# Mutations in an antibody Fv against an N-acetyltransferase domain

The target was an N-acetyltransferase domain-containing protein from Actinomycetes.

Target sequence: MGRYLNRPASSGEVNDAMGSDPNHDLVPPNGLFLLARVAGRPVGCVGLRLLVPDIAEIKRMYVRPEVRGLGLGADLLAAAEDAAHALGATRTRLDTRHDLVEARRLYASHGYVEIPPYSDNPYADHWFEKRLA

Starting Fv, numbered sequentially along each chain: VH: QVQLQQSGPELVRPGVSVKISCKGSGHNEYVHSFHWVRQSHVKSLEWIGVINTEYGETNYNQRFKGKATMTVDKSSSTAYLELARLTSEDSAIYYCSRRVKTGLKTDVYWGQGTTLTVSS VL: DIMLTQSPLSLPVSLGDQASISCRSSQGFVDIDGVIPIEWYLQKPGQSPKLLIYKASKRASGVPDRFSGSGSGTDFILKISRVEAEDLGVYYCFQLMQKPYTFGGGTKLEIK

Predicted complex (target, then binder):
Amino acid sequence: MGRYLNRPASSGEVNDAMGSDPNHDLVPPNGLFLLARVAGRPVGCVGLRLLVPDIAEIKRMYVRPEVRGLGLGADLLAAAEDAAHALGATRTRLDTRHDLVEARRLYASHGYVEIPPYSDNPYADHWFEKRLA
Amino acid sequence: QVQLQQSGPELVRPGVSVKISCKGSGHNEYVHSFHWVRQSHVKSLEWIGVINTEYGETNYNQRFKGKATMTVDKSSSTAYLELARLTSEDSAIYYCSRRVKTGLKTDVYWGQGTTLTVSS
Amino acid sequence: DIMLTQSPLSLPVSLGDQASISCRSSQGFVDIDGVIPIEWYLQKPGQSPKLLIYKASKRASGVPDRFSGSGSGTDFILKISRVEAEDLGVYYCFQLMQKPYTFGGGTKLEIK
Repeated sequence: MGRYLNRPASSGEVNDAMGSDPNHDLVPPNGLFLLARVAGRPVGCVGLRLLVPDIAEIKRMYVRPEVRGLGLGADLLAAAEDAAHALGATRTRLDTRHDLVEARRLYASHGYVEIPPYSDNPYADHWFEKRLA
Repeated sequence: QVQLQQSGPELVRPGVSVKISCKGSGHNEYVHSFHWVRQSHVKSLEWIGVINTEYGETNYNQRFKGKATMTVDKSSSTAYLELARLTSEDSAIYYCSRRVKTGLKTDVYWGQGTTLTVSS
Repeated sequence: DIMLTQSPLSLPVSLGDQASISCRSSQGFVDIDGVIPIEWYLQKPGQSPKLLIYKASKRASGVPDRFSGSGSGTDFILKISRVEAEDLGVYYCFQLMQKPYTFGGGTKLEIK
């Protein structure tokens, strides 16, 4: 169950990944990286970046196994959507693997609809989009 | 089946620009990016970058920023690689490639290559 | 940038031999979702590269089962259980974990 959510990057992991991929875009001004904390302890994360001024992409969403099932995934998704709106986006997009069933259920239950491929992620299987209110 | 047909060989002098084309055929609604790769006898295979056909989003290898410009014409399913301010070090075979998903399987199709010779 | 170092640079074989080609990465993978984004290509003389293996161990369409890929962390191996004449050429590993994507330097599989 929890193995199908994206694994979080620690601060060190974020720095390593940011040197290697569009994760450079997960920082201001055209992106953000959000950490979720419980009692000061990091327990999840999510990143976002603008693809174009109107569309943001959500990436690197993860919830630690020990806190899964508590709605934190939904909270992180909502926070990313709010941040995307603050950056001027009216739509959010994401991609995911076929075998990440819990993630796909989360997105579907939160207003995401499947769309044609928009990204160059070589191993993504599903692409989703939501219009922000 | 996906096929990629590239423009013919180019022999040019230093300092000019060249634009290489890569036309895709064989319909597949999940084919959404073109990759560009060059091959020289000195450096072998080098990834130049990728361009998304839906939005035109690009990602360049830093080594080719300012040298290479990738564009697409979505209506003709044709990708272009423009190379500027050519020097003899740009002499290589330039390939386009595309990734295709069929169910859970991944396949990669390559163009035949375009030989660029930059001679003084 | 991630550097991929292949060994050996040249691998002379007799037809029917087993062959093993190594690809070592300068950085370990963060195993997100269990996907290892390493690919193997064969380039025959005068031809474009052709995908053999993706996700470190999955065979591409039409690739015979004598080809197998394995590895984790920084070390990846392509094995050919019984080399045939059509297998001769240059083998490249390729990483898709981190942009810029990079190729190994190649391993030439050739007849003794």

All structures and effects here are computational, with predictions rather than assays deciding each outcome.

## Light D31→F + light Y54→R

Predicted affinity diminished with light D31→F + light Y54→R, relative to the working design (the best so far, initially the starting Fv). Neither Fv was placed confidently on the target, so contacts could not explain these CDR-L1 and framework mutations.

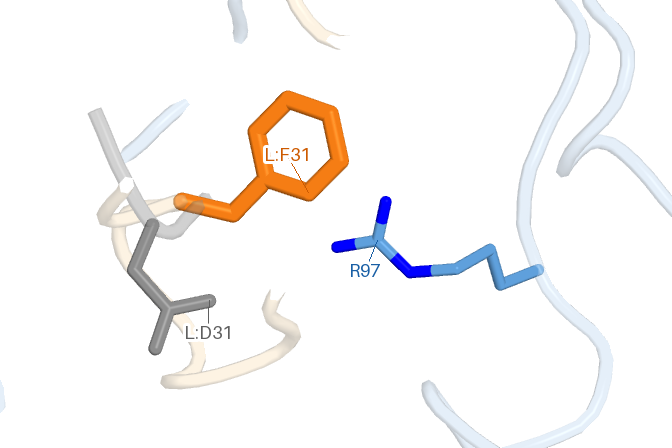
Light D31→F with target R97, showing the old side chain in gray, the new one in orange and the target in blue. Here and below, any dashes link polar atoms that lie close in one sampled model; some don't hold up in repeat predictions, and the text doesn't count them.

## Heavy S33→Y + heavy Y55→R

The predicted effect of heavy S33→Y + heavy Y55→R on binding was unfavorable. A larger side chain in CDR-H1 and a positive charge in CDR-H2 left the pose unresolved.

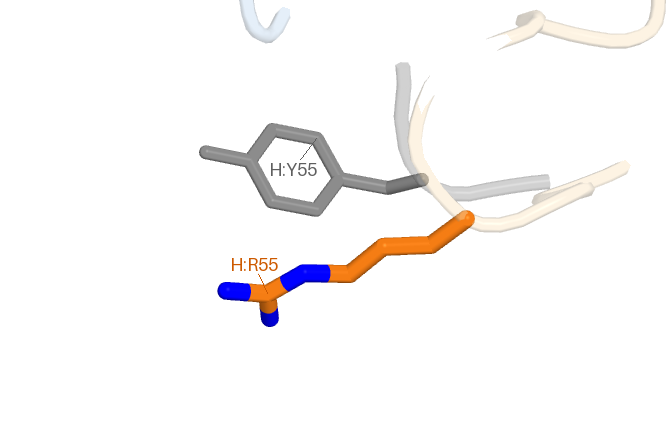
Heavy Y55→R, with the old binder overlaid on the new pose and no target residue near enough to draw.

## Heavy S33→E + light D33→S

Per the model, heavy S33→E + light D33→S probably lowered affinity. This variant added a carboxylate to CDR-H1 and removed one from CDR-L1, again without dependable contacts to interpret.

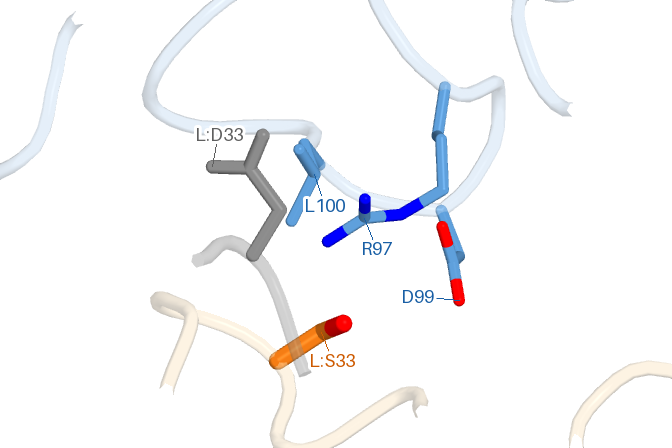
Light D33→S with target R97, D99 and L100, the old binder overlaid on the new pose.

## Light Y54→N

With light Y54→N, engagement of the target was expected to be impaired. Both variants replacing this framework tyrosine had now fared worse, though the uncertain poses offered no reason.

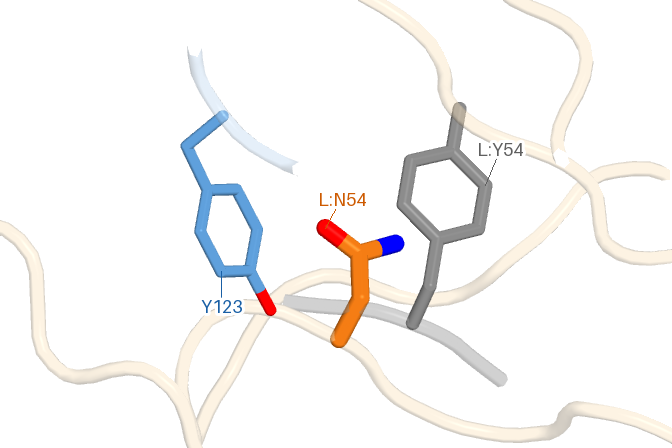
Light Y54→N with target Y123.

## Light D33→Y + light M97→H

When light D33→Y + light M97→H was introduced, predicted binding improved, and this became the working design. A credible pose emerged, with light Y33 in CDR-L1 lying against target R97 and light H97 in CDR-L3 hydrogen-bonding to target S20. Aromatic rings pack well against arginine, and histidine offers hydrogen bonds that methionine cannot, but neither mutation was tested alone.

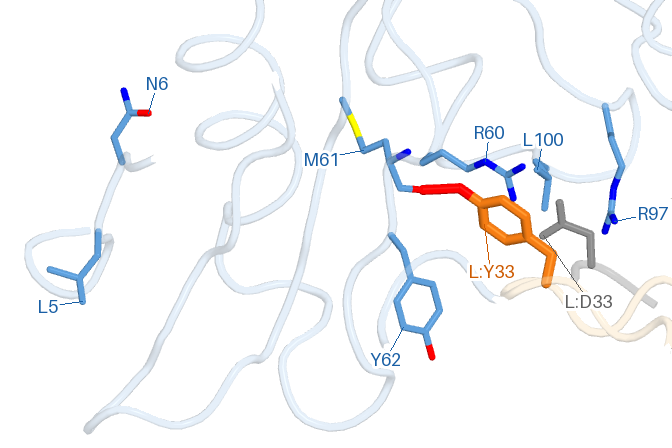
Light D33→Y with target residues including R60, Y62, R97 and L100.

## Heavy V50→A + heavy G103→Y

After heavy V50→A + heavy G103→Y, the modelled hold on the target was about as tight as before, and the pair was not kept. In CDR-H2, alanine gave up the valine's packing on target D120. In CDR-H3, glycine had only grazed target D125, whereas tyrosine rested on H98, D125 and H126.

Elsewhere, heavy E54 gained a salt bridge to target R93, among other new contacts, while heavy L104 lost target H98 and light V35 lost target R97. Gains and losses may have cancelled.

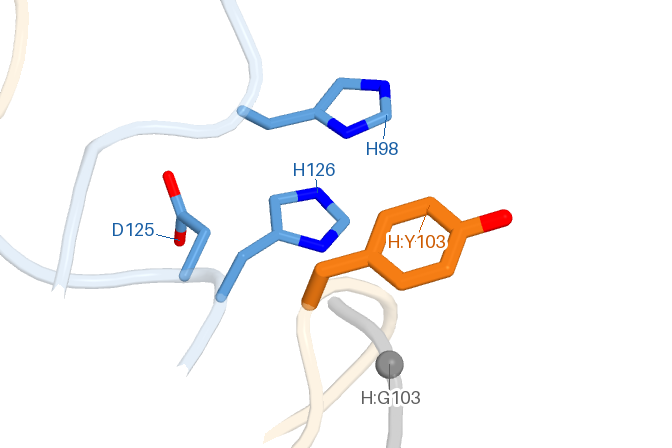
Heavy G103→Y with target H98, D125 and H126, the old binder overlaid on the new pose.

## Heavy H32→P + light V35→I

Predicted affinity rose with heavy H32→P + light V35→I, and both were carried forward. Heavy H32 in CDR-H1 had packed on target P117 and hydrogen-bonded to the S119 backbone. Proline lost that bond but lay along P117, Y118 and S119, while neighboring heavy V31 and S33 gained packing on target D120. Light I35 kept the valine's partners, target R97 and Y123. A stiffer CDR-H1, a fuller fit in CDR-L1 or both could have helped.

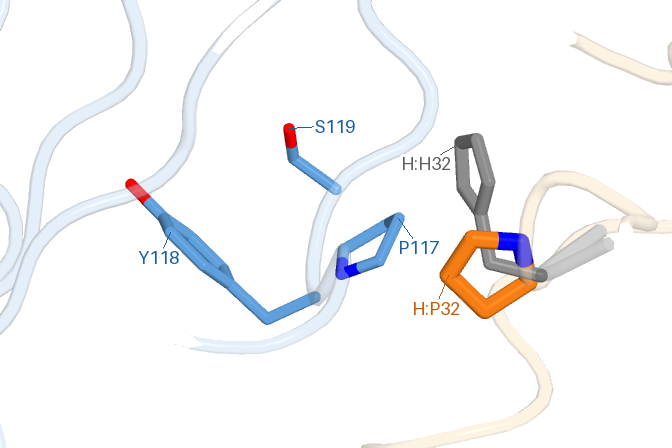
Heavy H32→P with target P117, Y118 and S119, the old binder overlaid on the new pose.

## Heavy P32→R + light H97→M

The computed effect of heavy P32→R + light H97→M on binding was strongly unfavorable. The pose itself became unreliable. The proline had covered target P117 to S119, a surface that may not accommodate a long, charged arginine. Light H97 had only brushed target G19, S20 and D21, but its replacement could also have contributed.

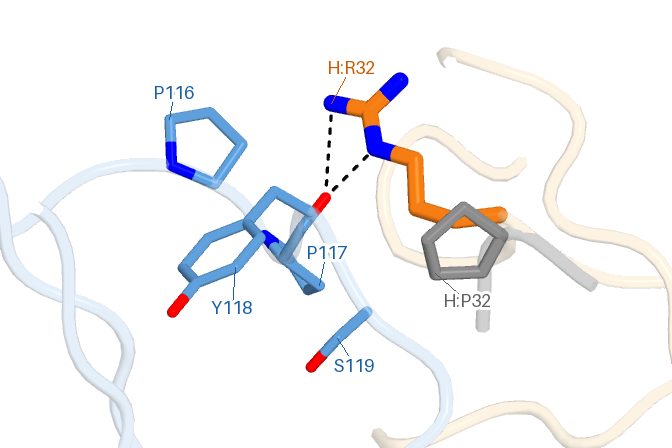
Heavy P32→R with target P116, P117, Y118 and S119.

## Heavy E57→L + light D31→E + light G34→Y

According to the model, heavy E57→L + light D31→E + light G34→Y probably lowered affinity sharply. Heavy E57 in CDR-H2 had formed a salt bridge with target R49, despite sitting near the like-charged D25. Leucine removed both interactions and only skimmed target L51. Light position 31 lost its faint contact with target R97, and position 34 acquired one. The missing salt bridge was a plausible cause, though not an isolated one.

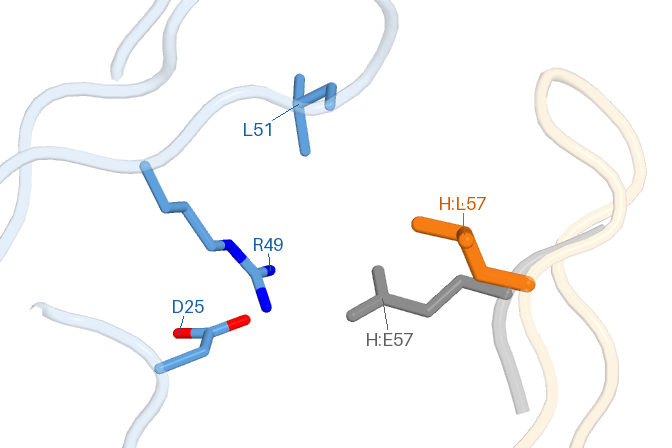
Heavy E57→L with target D25, R49 and L51.

## Light P37→L

With light P37→L, engagement was expected to be enhanced, and the mutation joined the working design. The CDR-L1 proline had packed on target Y123 only; leucine reached P122 as well, apparently covering this nonpolar pair of rings more fully.

The heavy chain adjusted too. Its Y30 met target P116 and its H35 packed against and hydrogen-bonded to target D120, although heavy V31 left D120 and heavy K101 lost a salt bridge to target D125.

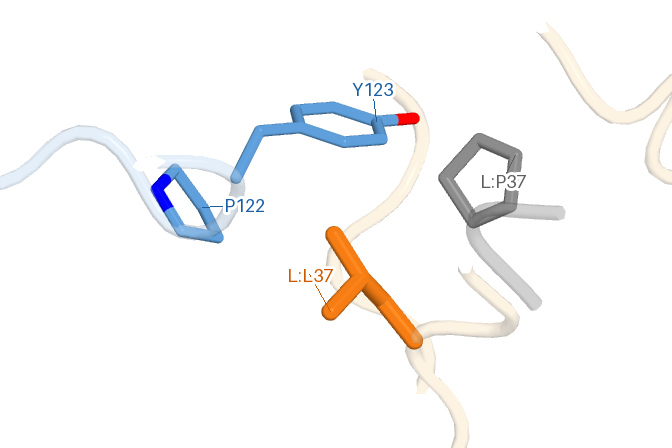
Light P37→L with target P122 and Y123.

## Heavy R99→N + heavy K101→F

Introducing heavy R99→N + heavy K101→F into CDR-H3 greatly weakened predicted binding. Asparagine hydrogen-bonded to target D120, which arginine had scarcely reached. Heavy K101, however, had hydrogen-bonded to the backbone of target P122 and A124 while packing on W127. Phenylalanine packed on D125 and W127 but had no donor for those bonds, which may explain the drop. Heavy Y30 also lost target P116, and heavy L104 lost target D125.

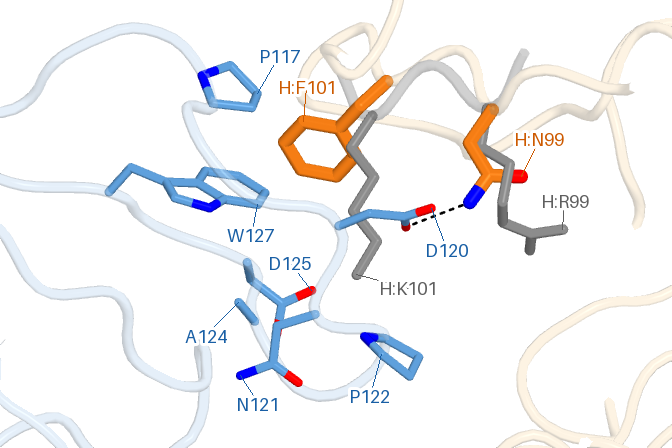
Heavy K101→F + heavy R99→N with target residues including D120, P122, A124, D125 and W127.

## Heavy P32→T + light K55→L

After heavy P32→T + light K55→L, the binder was predicted to hold the target far more loosely. Threonine made no lasting contact where proline had covered target P117 to S119, and leucine in CDR-L2 abolished the lysine's salt bridge to target D125. Heavy K101 picked up D125, but heavy E54 lost its bridge to target R93. Either mutation could have been responsible.

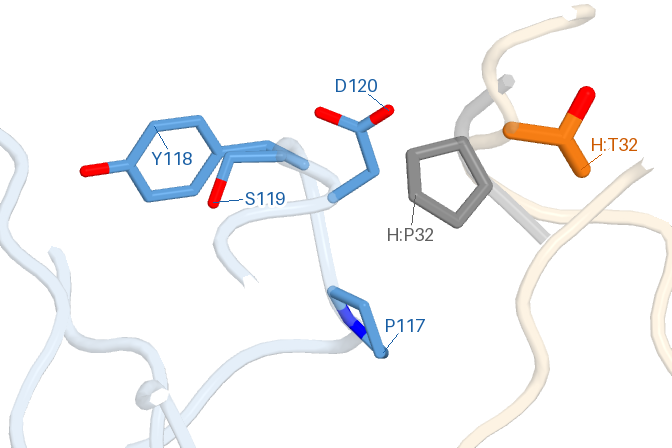
Heavy P32→T with target P117, Y118, S119 and D120.

## Heavy V100→R + heavy L104→V

Predicted affinity was retained with heavy V100→R + heavy L104→V, and the working design stayed as it was. Position 100 had no stable target contact with either residue, and valine at 104 preserved the leucine's packing on target H98 and D125. New packing of heavy Y30 on target P117 and heavy Y55 on target Y118 brought no evident net benefit.

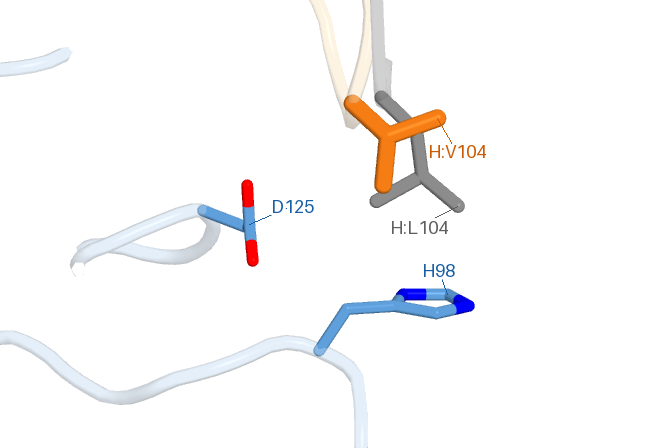
Heavy L104→V with target H98 and D125.

## Heavy Y55→F

The modelled effect of heavy Y55→F on binding was essentially null, so it was not adopted here. The ring still packed on target L51 and V52, but the hydroxyl's hydrogen bond to R93 was gone. That bond seemed dispensable, although a new salt bridge between light D31 and target R97 may have compensated.

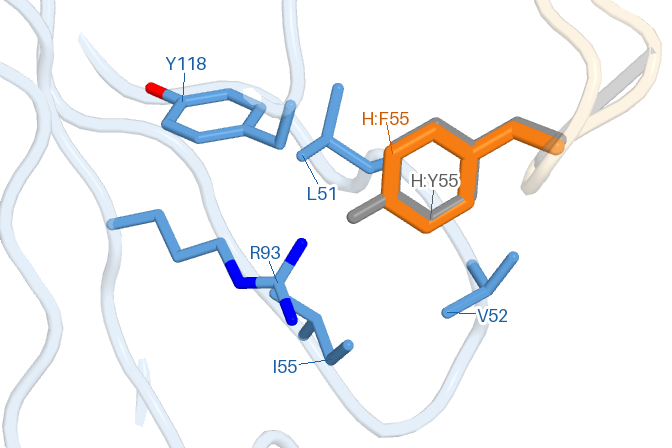
Heavy Y55→F with target L51, V52, I55, R93 and Y118.

## Heavy Y55→F + heavy V100→L + light Y33→D

Per the model, heavy Y55→F + heavy V100→L + light Y33→D probably boosted affinity, and all three were carried forward. Heavy F55 again kept the packing and lost the hydrogen bond, while heavy position 100 still made no persistent contact. Light Y33 had packed on target R97 and made a backbone hydrogen bond to it. Aspartate, the starting residue, kept the packing and formed a salt bridge instead.

Since heavy Y55→F alone had been neutral, this charge pairing was the likeliest explanation, though heavy L100 might have helped by shaping CDR-H3.

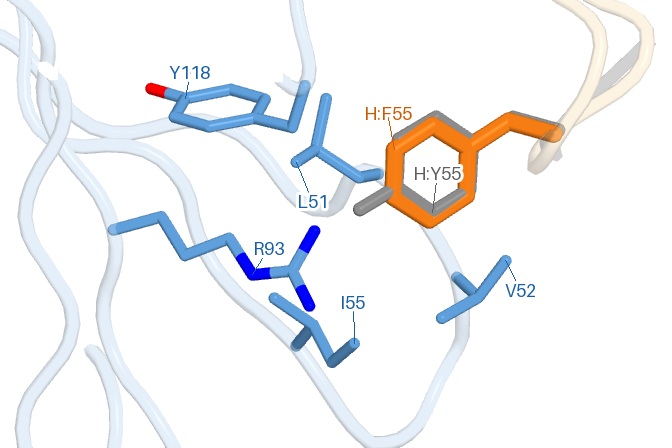
Heavy Y55→F with target L51, V52, I55, R93 and Y118.

## Heavy N52→Q + heavy L104→F

With heavy N52→Q + heavy L104→F, engagement was predicted to be impaired, and the variant was dropped. Heavy N52 in CDR-H2 had hydrogen-bonded to the backbone of target Y118. The longer glutamine instead packed on S119 and bonded to the backbone and side chain of D120. Heavy F104 kept target H98 but lost D125.

Despite gains elsewhere, heavy Y30 lost target P116, and heavy P32 lost target Y118 and S119. The larger side chains may have nudged CDR-H1 off this loop.

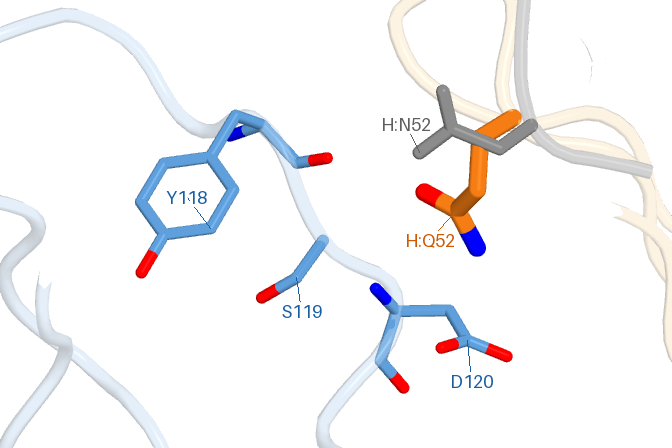
Heavy N52→Q with target Y118, S119 and D120.

## The resulting design

The best design carried heavy H32→P + heavy Y55→F + heavy V100→L + light V35→I + light P37→L + light M97→H. Its predicted binding was far better than the start's, and its modelled interface was confident.

Final Fv: VH: QVQLQQSGPELVRPGVSVKISCKGSGHNEYVPSFHWVRQSHVKSLEWIGVINTEFGETNYNQRFKGKATMTVDKSSSTAYLELARLTSEDSAIYYCSRRLKTGLKTDVYWGQGTTLTVSS VL: DIMLTQSPLSLPVSLGDQASISCRSSQGFVDIDGIILIEWYLQKPGQSPKLLIYKASKRASGVPDRFSGSGSGTDFILKISRVEAEDLGVYYCFQLHQKPYTFGGGTKLEIK

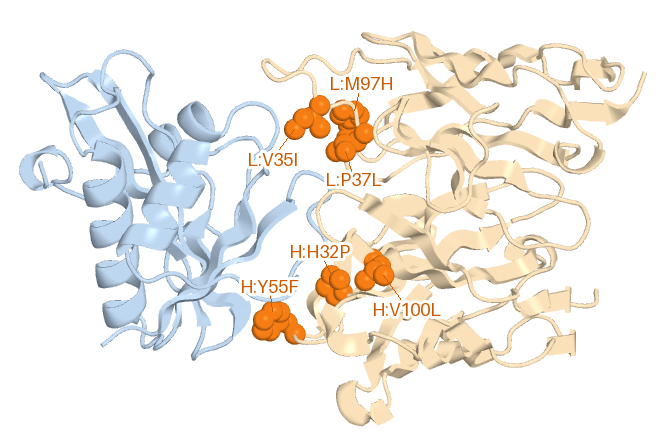
The final complex, with the target in pale blue, the binder in pale orange and side chains differing from the start as orange spheres.

## What the target wants from a binder

The predictions favored close coverage of the target loop from P116 to A124. Heavy Y30 and P32 lay along its first part, heavy N52 bonded to the Y118 backbone, and heavy S33 and H35 met D120. Target P122 and Y123 suited aliphatic side chains at light 35, 37 and 96, with light H97 hydrogen-bonding to Y123. Heavy K101 supplied a donor for the loop backbone and packing for target W127. Leucine at light 37 was the only improvement traced to a single mutation.

Around this loop, the favored design paired opposite charges: heavy E54 with target R93, heavy E57 with target R49, light D33 with target R97, and light K55 with target D125. Target L51 and V52 accepted either aromatic ring tried at heavy 55, and target H98 and D125 accepted leucine or valine at heavy 104.

The predictions argued against replacing heavy P32, putting nonpolar residues in place of heavy E57, heavy K101 or light K55, and enlarging heavy 52 and 104 together. Each of these warnings came from combined mutations, so the individual costs remained uncertain.